A binder for the bacterial DUF5615 family PIN-like protein faced a problem of mixed chemistry. The site combined leucine, cysteine and tyrosine side chains on helices and strands with acidic and basic groups on loops. Covering nonpolar surface is generally favorable, but stripping water from a charged or polar group carries a cost unless a partner takes its place.

The target sequence was: MAIAYYADVHVPSAVTEGLQRREVDVVTSADDGTREWADEELLRRATELGRVLVTQDRDFLGIAADWRAGGRMFAGIVYSHQERMAVGQLVHQLELLAKCGEPGELLNQVYYLPLR

The starting design, a helical minibinder of 81 residues, was: NELERFFRKIERRIKELEEYLKKNPDDEELRREIMSLKFLMEIFMRKVERMEREGEDYSKFIKELSKFLEEYFEEVKRKAQ

Co-folded model of the target and the binder:
Amino acid sequence: MAIAYYADVHVPSAVTEGLQRREVDVVTSADDGTREWADEELLRRATELGRVLVTQDRDFLGIAADWRAGGRMFAGIVYSHQERMAVGQLVHQLELLAKCGEPGELLNQVYYLPLR
Amino acid sequence: NELERFFRKIERRIKELEEYLKKNPDDEELRREIMSLKFLMEIFMRKVERMEREGEDYSKFIKELSKFLEEYFEEVKRKAQ
């Protein structure tokens, strides 16, 4: 089983479409009808679905820290720094993580994508 | 063996980045990247160990990871210059 993603509204469609072409299981906020939801509710929704949240929004880093401190679980976050990743690199790195990882390995973790 | 040699090479490169971080302790971005790289290596090692136990061929995964890491370490080296 591979890791499945939940992409927030700020993740470019080229990234999510690229992942889908590579057979990575990704659901977008738009597909799930949550495009206008607050960040904390998006993390809750992704976790409810057992999906690792993919985001470029630093606010999720603070939310993750708060949830850990409060003992609240999340399925995982992949944070990509907006200024440092080309679309193709983000797709490749997300594909690698999804196909190498097992479901649950990112539980309560924030995975930061490397520099290029 | 080839697998052990691969992981030893990667461990050496990570140690070099950690030494750089000690000299530049306010480089938060590098700290986060090192943590993520270590996590990826743990995930990959567990997958390879499972595949080896089950008799599956892991050469494709090693090749893909090697290519990614070579590109990553070259980029880090270029920025340090």

All structures and outcomes here were computed, so each verdict reflects a prediction and not an experiment.

At the start, the binder's second helix ran from the target's Arg84, across its strand residues Tyr111 and Tyr112, to its Cys100, Glu102 and Glu105. The third helix met the target's Gln93, Leu96 and tail, which ends in Leu115 and Arg116. Each step made one or more replacements in the parent, meaning the best design up to that point, and was judged against it.

The first step combined Arg32Leu, Glu33Arg and Phe68Trp, and gave a large predicted loss. In the parent, Arg32 had rested on the target's Tyr112, Glu33 on its Pro114 and Leu115, and Phe68 on its Gln93 and Leu96. The variant could not be placed reliably. Reversing a charge near the target's arginines may have hurt, but no replacement was isolated, and none was kept.

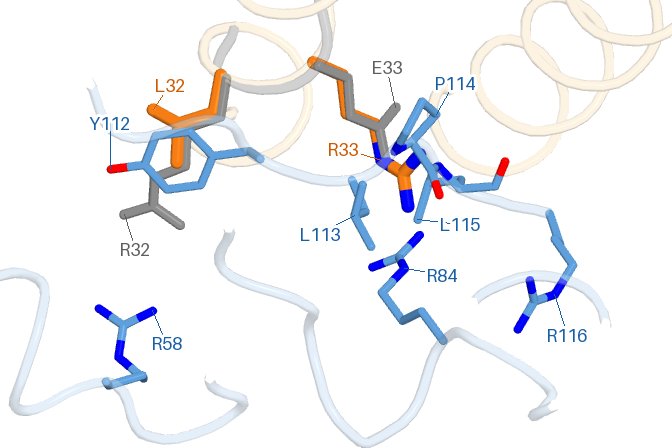
Glu33Arg and Arg32Leu, laid onto the parent's pose, with old side chains in gray, new ones in orange and target residues, including Arg58, Tyr112 and Leu115, in blue. Only one of the repeated predictions is pictured each time, with dashes for its possible hydrogen bonds; the text follows the consensus of the predictions, so the two can differ.

With Phe39Gly, predicted affinity rose. The phenylalanine, midway along the second helix, had lain against the target's Leu106, Gln109 and Tyr111, whereas glycine only grazed Tyr111. The binder's Ile43 now reached that tyrosine, and its Arg50 hydrogen-bonded to the backbone of target Cys100, although its Lys47 lost a bond to the backbone of target Lys99. Glycine usually destabilizes a helix, but removing the ring perhaps let this one settle closer. The variant became the parent.

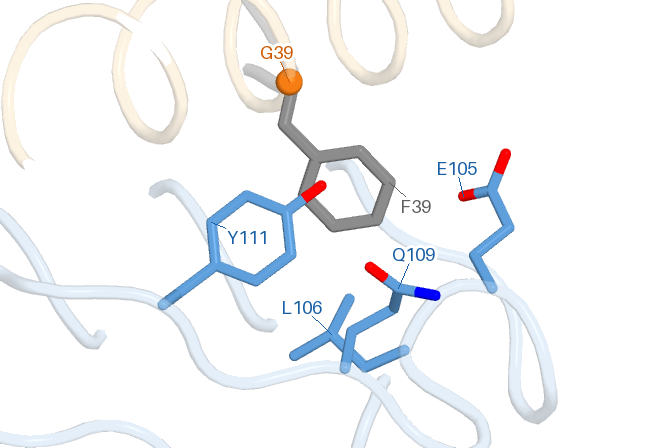
Phe39Gly beside the target's Glu105, Leu106, Gln109 and Tyr111.

Arg32Glu with Gly39Ala came out far behind in the prediction. The parent's Arg32 had touched the target's Tyr112, and its Gly39 had skimmed Tyr111, but the variant gave no trustworthy arrangement for comparison. An added methyl group might have crowded the tyrosine. Size alone was an incomplete explanation, however, since the starting design had accommodated phenylalanine there.

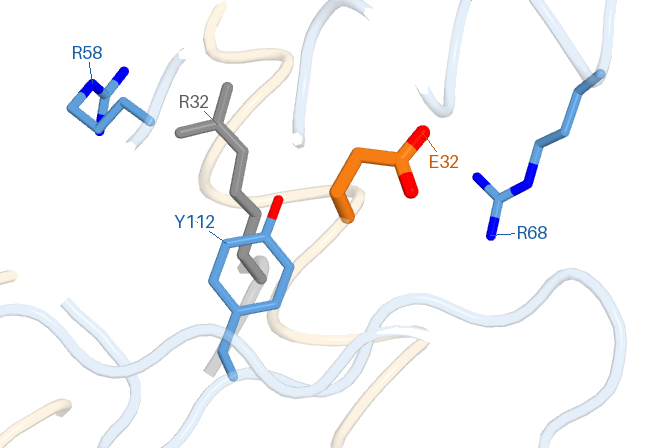
Arg32Glu with the target's Arg58, Arg68 and Tyr112.

The next step paired Arg46Ala with Arg50Gln, and predicted affinity fell sharply. These second-helix arginines had formed salt bridges with the target's Glu105 and Glu102, respectively, and Arg50 had also bonded to the target backbone. Without them, no dependable complex emerged. The acidic loop probably needed at least one positive partner.

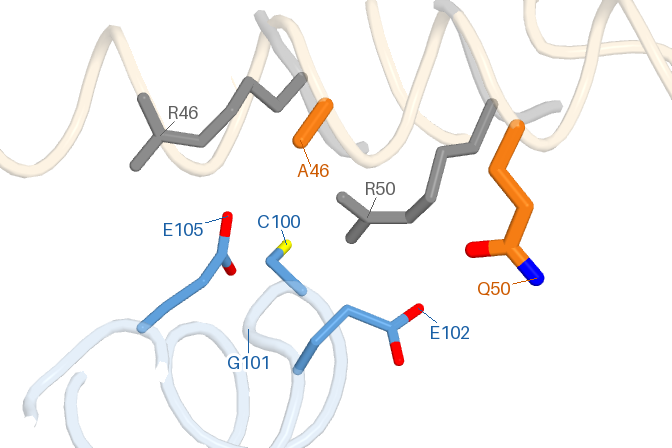
Arg46Ala and Arg50Gln, superimposed on the parent's pose near the target's Cys100, Glu102 and Glu105.

Glu75Asn, in the third helix, produced a large predicted gain. The glutamate had lain against the target's Leu115 and Arg116. Asparagine kept the contact with Arg116, while the binder's Glu33 picked up Leu115. These modest changes did not explain the size of the effect, though the glutamate had formed no salt bridge and a neutral amide may have been cheaper to shield from water. Asn75 was carried forward.

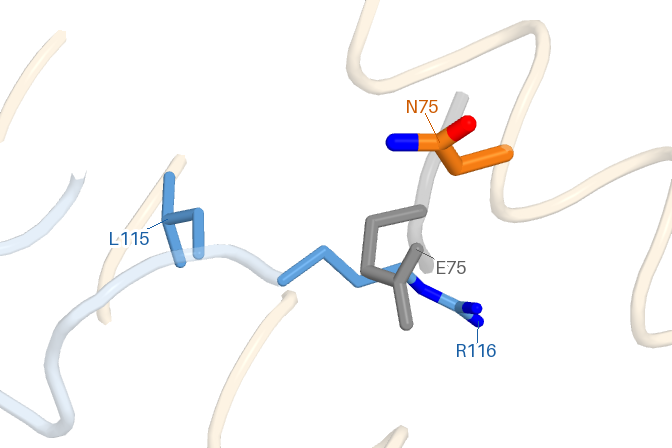
Glu75Asn beside the target's Leu115 and Arg116.

Predicted affinity decreased steeply with Arg32Phe. The replacement removed a positive charge near the target's Arg58 and preserved contact with its Tyr112, so the contacts offered no obvious reason for the loss. This position may have preferred a flexible, polar side chain to a rigid nonpolar ring. The parent stood.

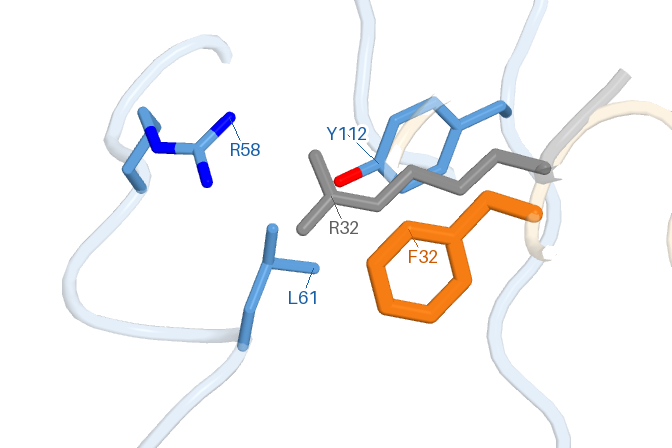
Arg32Phe among the target's Arg58, Leu61 and Tyr112.

Tyr20Leu and Glu54Arg together brought a large predicted loss. Position 20, in the binder's first helix, had no lasting contact with the target before or after. Position 54, in the second, went from none to a glancing touch on the target's Glu102. The cause may have lain within the binder's own fold, since the interface revealed little.

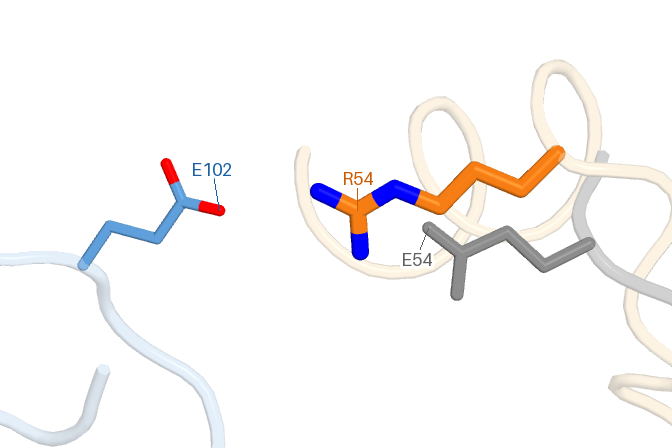
Glu54Arg and the target's Glu102.

Phe68Lys left predicted affinity about the same. The ring had rested on the target's Gln93 and Leu115, whereas lysine formed a salt bridge with its Glu95, close to the like charge of its Lys99. The binder shifted, bringing its Leu40 onto the target's Leu96 and Cys100, and its Ser36 traded a hydrogen bond to the Tyr112 backbone for one to Gln93. The exchanges apparently balanced, and Phe68 stayed.

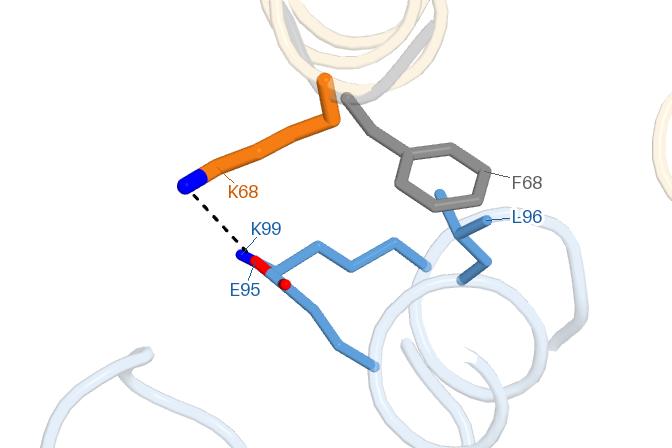
Phe68Lys near the target's Glu95, Leu96 and Lys99, with the parent laid onto the new pose.

Val76Ile with Lys79Leu fell far behind in the prediction. In the third helix, position 76 moved its contact from the target's Arg116 to Leu115, while position 79 stayed on Arg116 and shed a like charge. Elsewhere, the binder's Asp27 gained a salt bridge to that arginine, but the backbone of its Gly39 lost a hydrogen bond to target Tyr111. Disturbing that central contact may have outweighed the improved electrostatics.

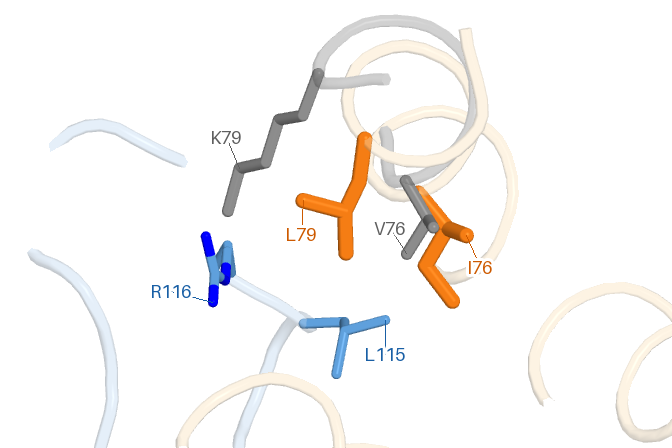
Val76Ile and Lys79Leu by the target's Leu115 and Arg116, with the parent overlaid on the new pose.

Lys47Ser made no appreciable difference to the prediction. Both side chains touched the target's Cys100. The binder's Arg50 lost its hold on the target's Glu102 and Cys100 backbone, while its Ile43 and Phe61 gained contacts with the target's Glu105 and Leu96, respectively. New packing plausibly offset the lost polar bonds, and the parent was retained.

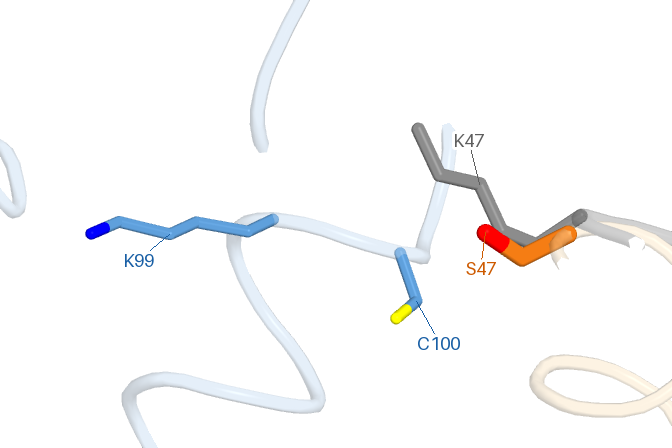
Lys47Ser next to the target's Lys99 and Cys100.

A large predicted loss followed Ser36Thr with Val76Ile. The binder's Ser36 had hydrogen-bonded to the backbone of target Tyr112. Threonine bonded instead to the backbone of target Leu115, with the binder in a different orientation and its Ile76 lacking any steady partner. Val76Ile had now appeared in two losses, which made it suspect without proving it responsible.

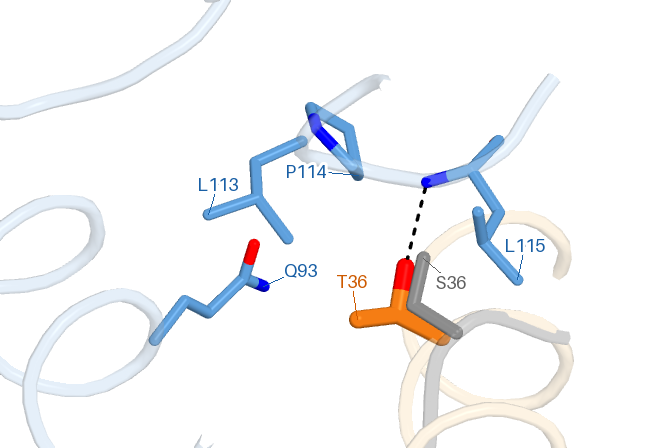
Ser36Thr with the target's Gln93, Leu113, Pro114 and Leu115, the parent being laid onto the new pose.

Arg50His came out level with the parent in the prediction and was not adopted. Histidine gave up the salt bridge to the target's Glu102 and the bond to its Cys100 backbone, while the binder's Ile43 gained contact with target Glu105. Arg50 therefore seemed dispensable, suggesting that the earlier double arginine replacement had suffered from losing Arg46, or both charges at once.

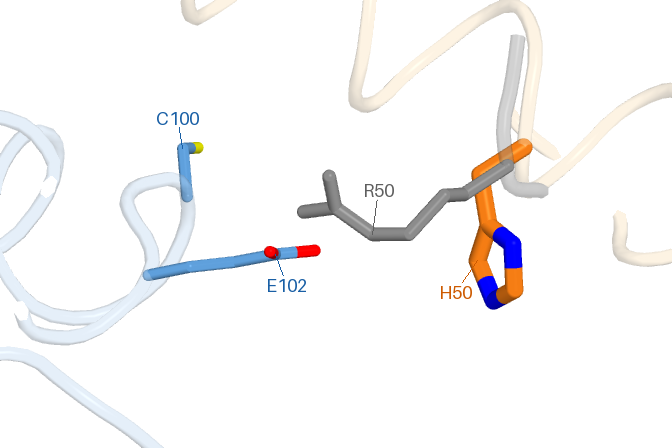
Arg50His near the target's Cys100 and Glu102.

Arg32Glu, Ser36Thr and Lys79Leu were then combined, and predicted affinity increased. Glu32 kept contact with the target's Tyr112 and hydrogen-bonded to its His81, no longer setting a positive charge beside its Arg58. Thr36 preserved the bond to the Tyr112 backbone and added packing against the target's Tyr111 and Leu115, as an extra methyl group could allow. Leu79 merely brushed the target's Arg116 but removed another like charge. Each replacement had previously appeared in a large loss with a different companion, so context evidently mattered and none could take sole credit. All three passed into the parent.

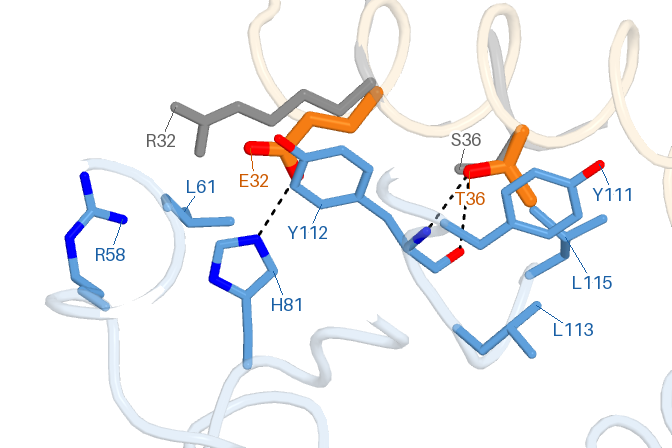
Arg32Glu and Ser36Thr among the target's Arg58, His81, Tyr111, Tyr112 and Leu115.

With Thr36Phe, Ile43Lys and Arg46Tyr, predicted affinity dropped greatly. Phe36, lacking a hydroxyl, lost the bond to the target strand and lay against the target's Gln93, Leu96 and Leu113. Lys43 took over the salt bridge to target Glu105, while Tyr46 found no stable contact. The binder shifted, and its Glu29 parted from target Arg84. Replacing one ion pair apparently could not compensate for displacing the helix.

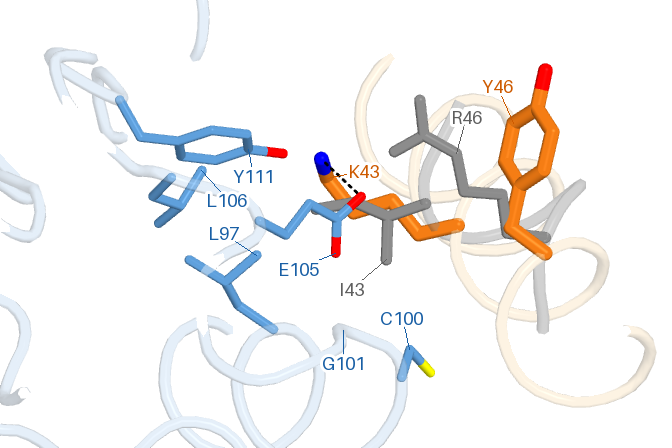
Ile43Lys and Arg46Tyr with the target's Leu97, Cys100, Glu105 and Tyr111.

Glu33Asp with Leu79Trp left the prediction essentially unchanged. The shorter aspartate still touched the target's Leu115 but lost the salt bridge and backbone hydrogen bond to its Arg116. Tryptophan lay more fully against that arginine than leucine had. The two effects may have cancelled, and neither replacement was kept.

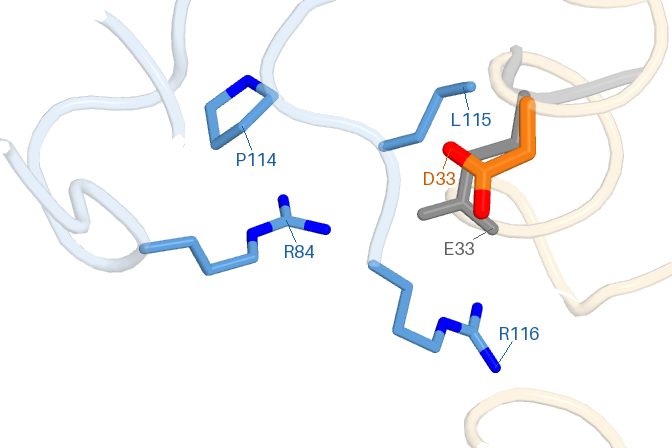
Glu33Asp near the target's Arg84, Pro114, Leu115 and Arg116.

Ile43Thr and Lys47Leu gave a heavy predicted loss. The parent's Ile43 had fitted against the target's Cys100, Glu105 and Tyr111, whereas its Lys47 had only skirted Lys99 and Cys100. The variant's position on the target was too uncertain to interpret. A smaller, more polar residue at the well-packed position 43 was the likelier cause, though it was not tested alone.

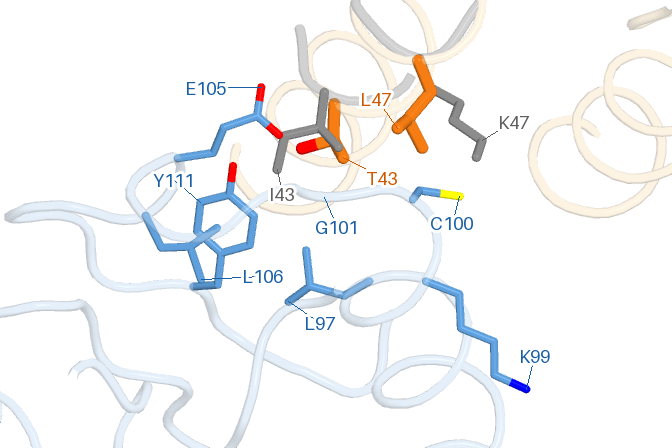
Ile43Thr and Lys47Leu, placed on the parent's pose beside the target's Lys99, Cys100, Glu105 and Tyr111.

Tyr72Ala with Asn75Gln came out ahead in the prediction. The tyrosine had covered the target's Leu115 and Arg116, and alanine scarcely reached Leu115. Gln75 stayed against Arg116 without asparagine's bond to its backbone. Meanwhile the binder's Leu37 and Leu40 both gained contact with target Leu115, and Leu40 also met target Leu97. Trimming the third helix may have let the second pack more snugly, although the replacements were not separated. Both were carried forward.

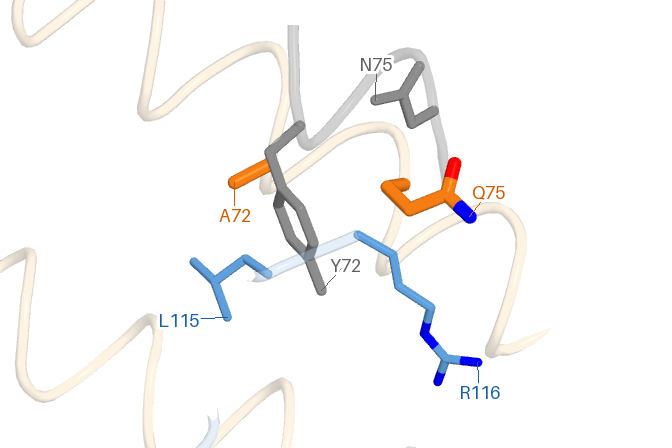
Tyr72Ala and Asn75Gln beside the target's Leu115 and Arg116.

Predicted affinity fell far with Leu40Phe, Lys47Arg and Gln75Met. Phe40 reached the target's Gln93 and Leu96 but left its Tyr111. Arg47 formed a salt bridge to target Glu102 and bonded to the nearby backbone, and Met75 turned from the target's Arg116 to its His92. In the shifted complex, the binder's Glu29 lost its salt bridges and its Glu32 lost the bond to target His81. The new contacts seemed to come at the expense of the overall fit.

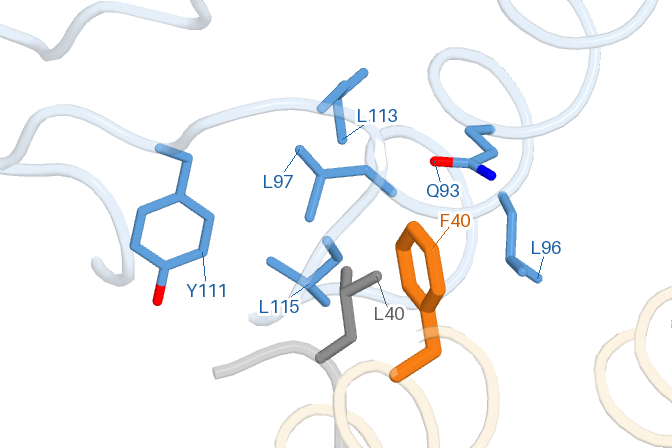
Leu40Phe among the target's Gln93, Leu96, Leu97, Tyr111 and Leu115.

Glu33Ser, Leu40Ile and Ile43Gln resulted in a large predicted loss. Ser33 no longer reached the target's Arg116, and Ile40 kept the target's Tyr111 but lost its Leu97 and Leu115. Gln43 hydrogen-bonded to Tyr111 while giving up target Cys100. The binder again moved, and its Arg50 lost the bond to the Cys100 backbone. Thinner nonpolar packing probably contributed, and the parent was retained.

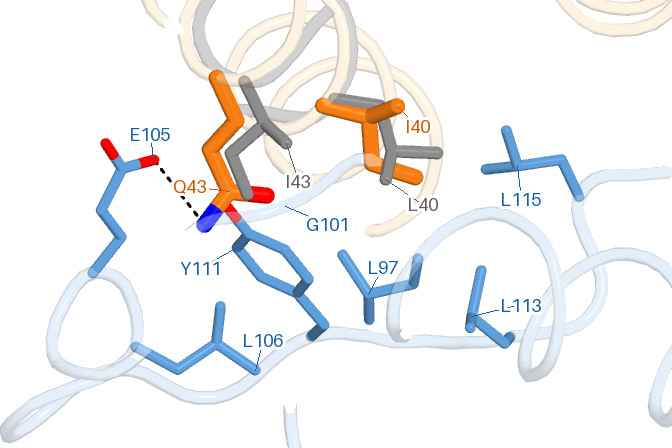
Leu40Ile and Ile43Gln with the target's Leu97, Glu105, Tyr111 and Leu115.

The best design overall was thus the one produced by Tyr72Ala with Asn75Gln. Relative to the start it carried Arg32Glu, Ser36Thr, Phe39Gly, Tyr72Ala, Glu75Gln and Lys79Leu. It came out far ahead of the starting design in the prediction, with a confidently modelled interface.

Its sequence was: NELERFFRKIERRIKELEEYLKKNPDDEELREEIMTLKGLMEIFMRKVERMEREGEDYSKFIKELSKFLEEAFEQVKRLAQ

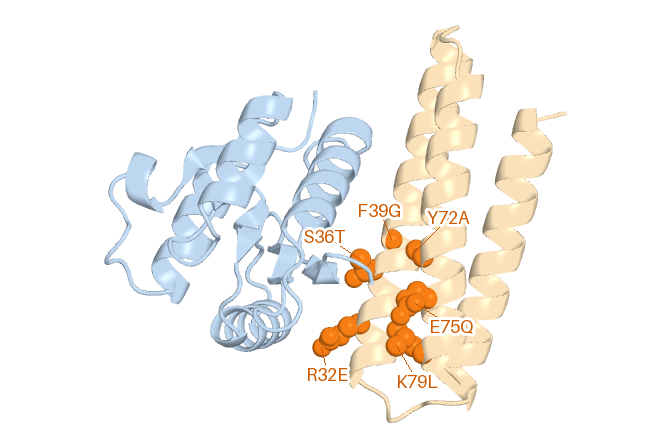
The whole final complex, with the target in pale blue, the binder in pale orange and side chains that differ from the start as orange spheres.

For this target, the predictions favored a second helix with a close-fitting, largely nonpolar middle. Gly39 offered its backbone to the target's Tyr111, and a small hydroxyl-bearing residue at position 36 bonded to the backbone of target Tyr112. Around them, the binder's Leu37, Leu40, Ile43 and Phe44, supported by its Phe61 and Phe68, covered the target's Leu96, Leu97, Cys100, Tyr111 and Leu115. The ends of the helix matched the target's charges: glutamates at 29, 32 and 33 faced the target's His81, Arg84 and Arg116, while Arg46 and the more replaceable Arg50 faced its Glu105 and Glu102. Beside the target's tail, the predictions favored a neutral amide at 75 and, in combination with other replacements, a small residue at 72 and an uncharged one at 79.

The predictions disfavored phenylalanine at 32 or 39 and the removal of both arginines facing the acidic loop. On the weaker evidence of combined replacements, they also argued against aromatic bulk at 36 or 40, polar side chains at 43 and isoleucine at 76. An added salt bridge brought no predicted gain when the binder also slid from its seat along the target strand.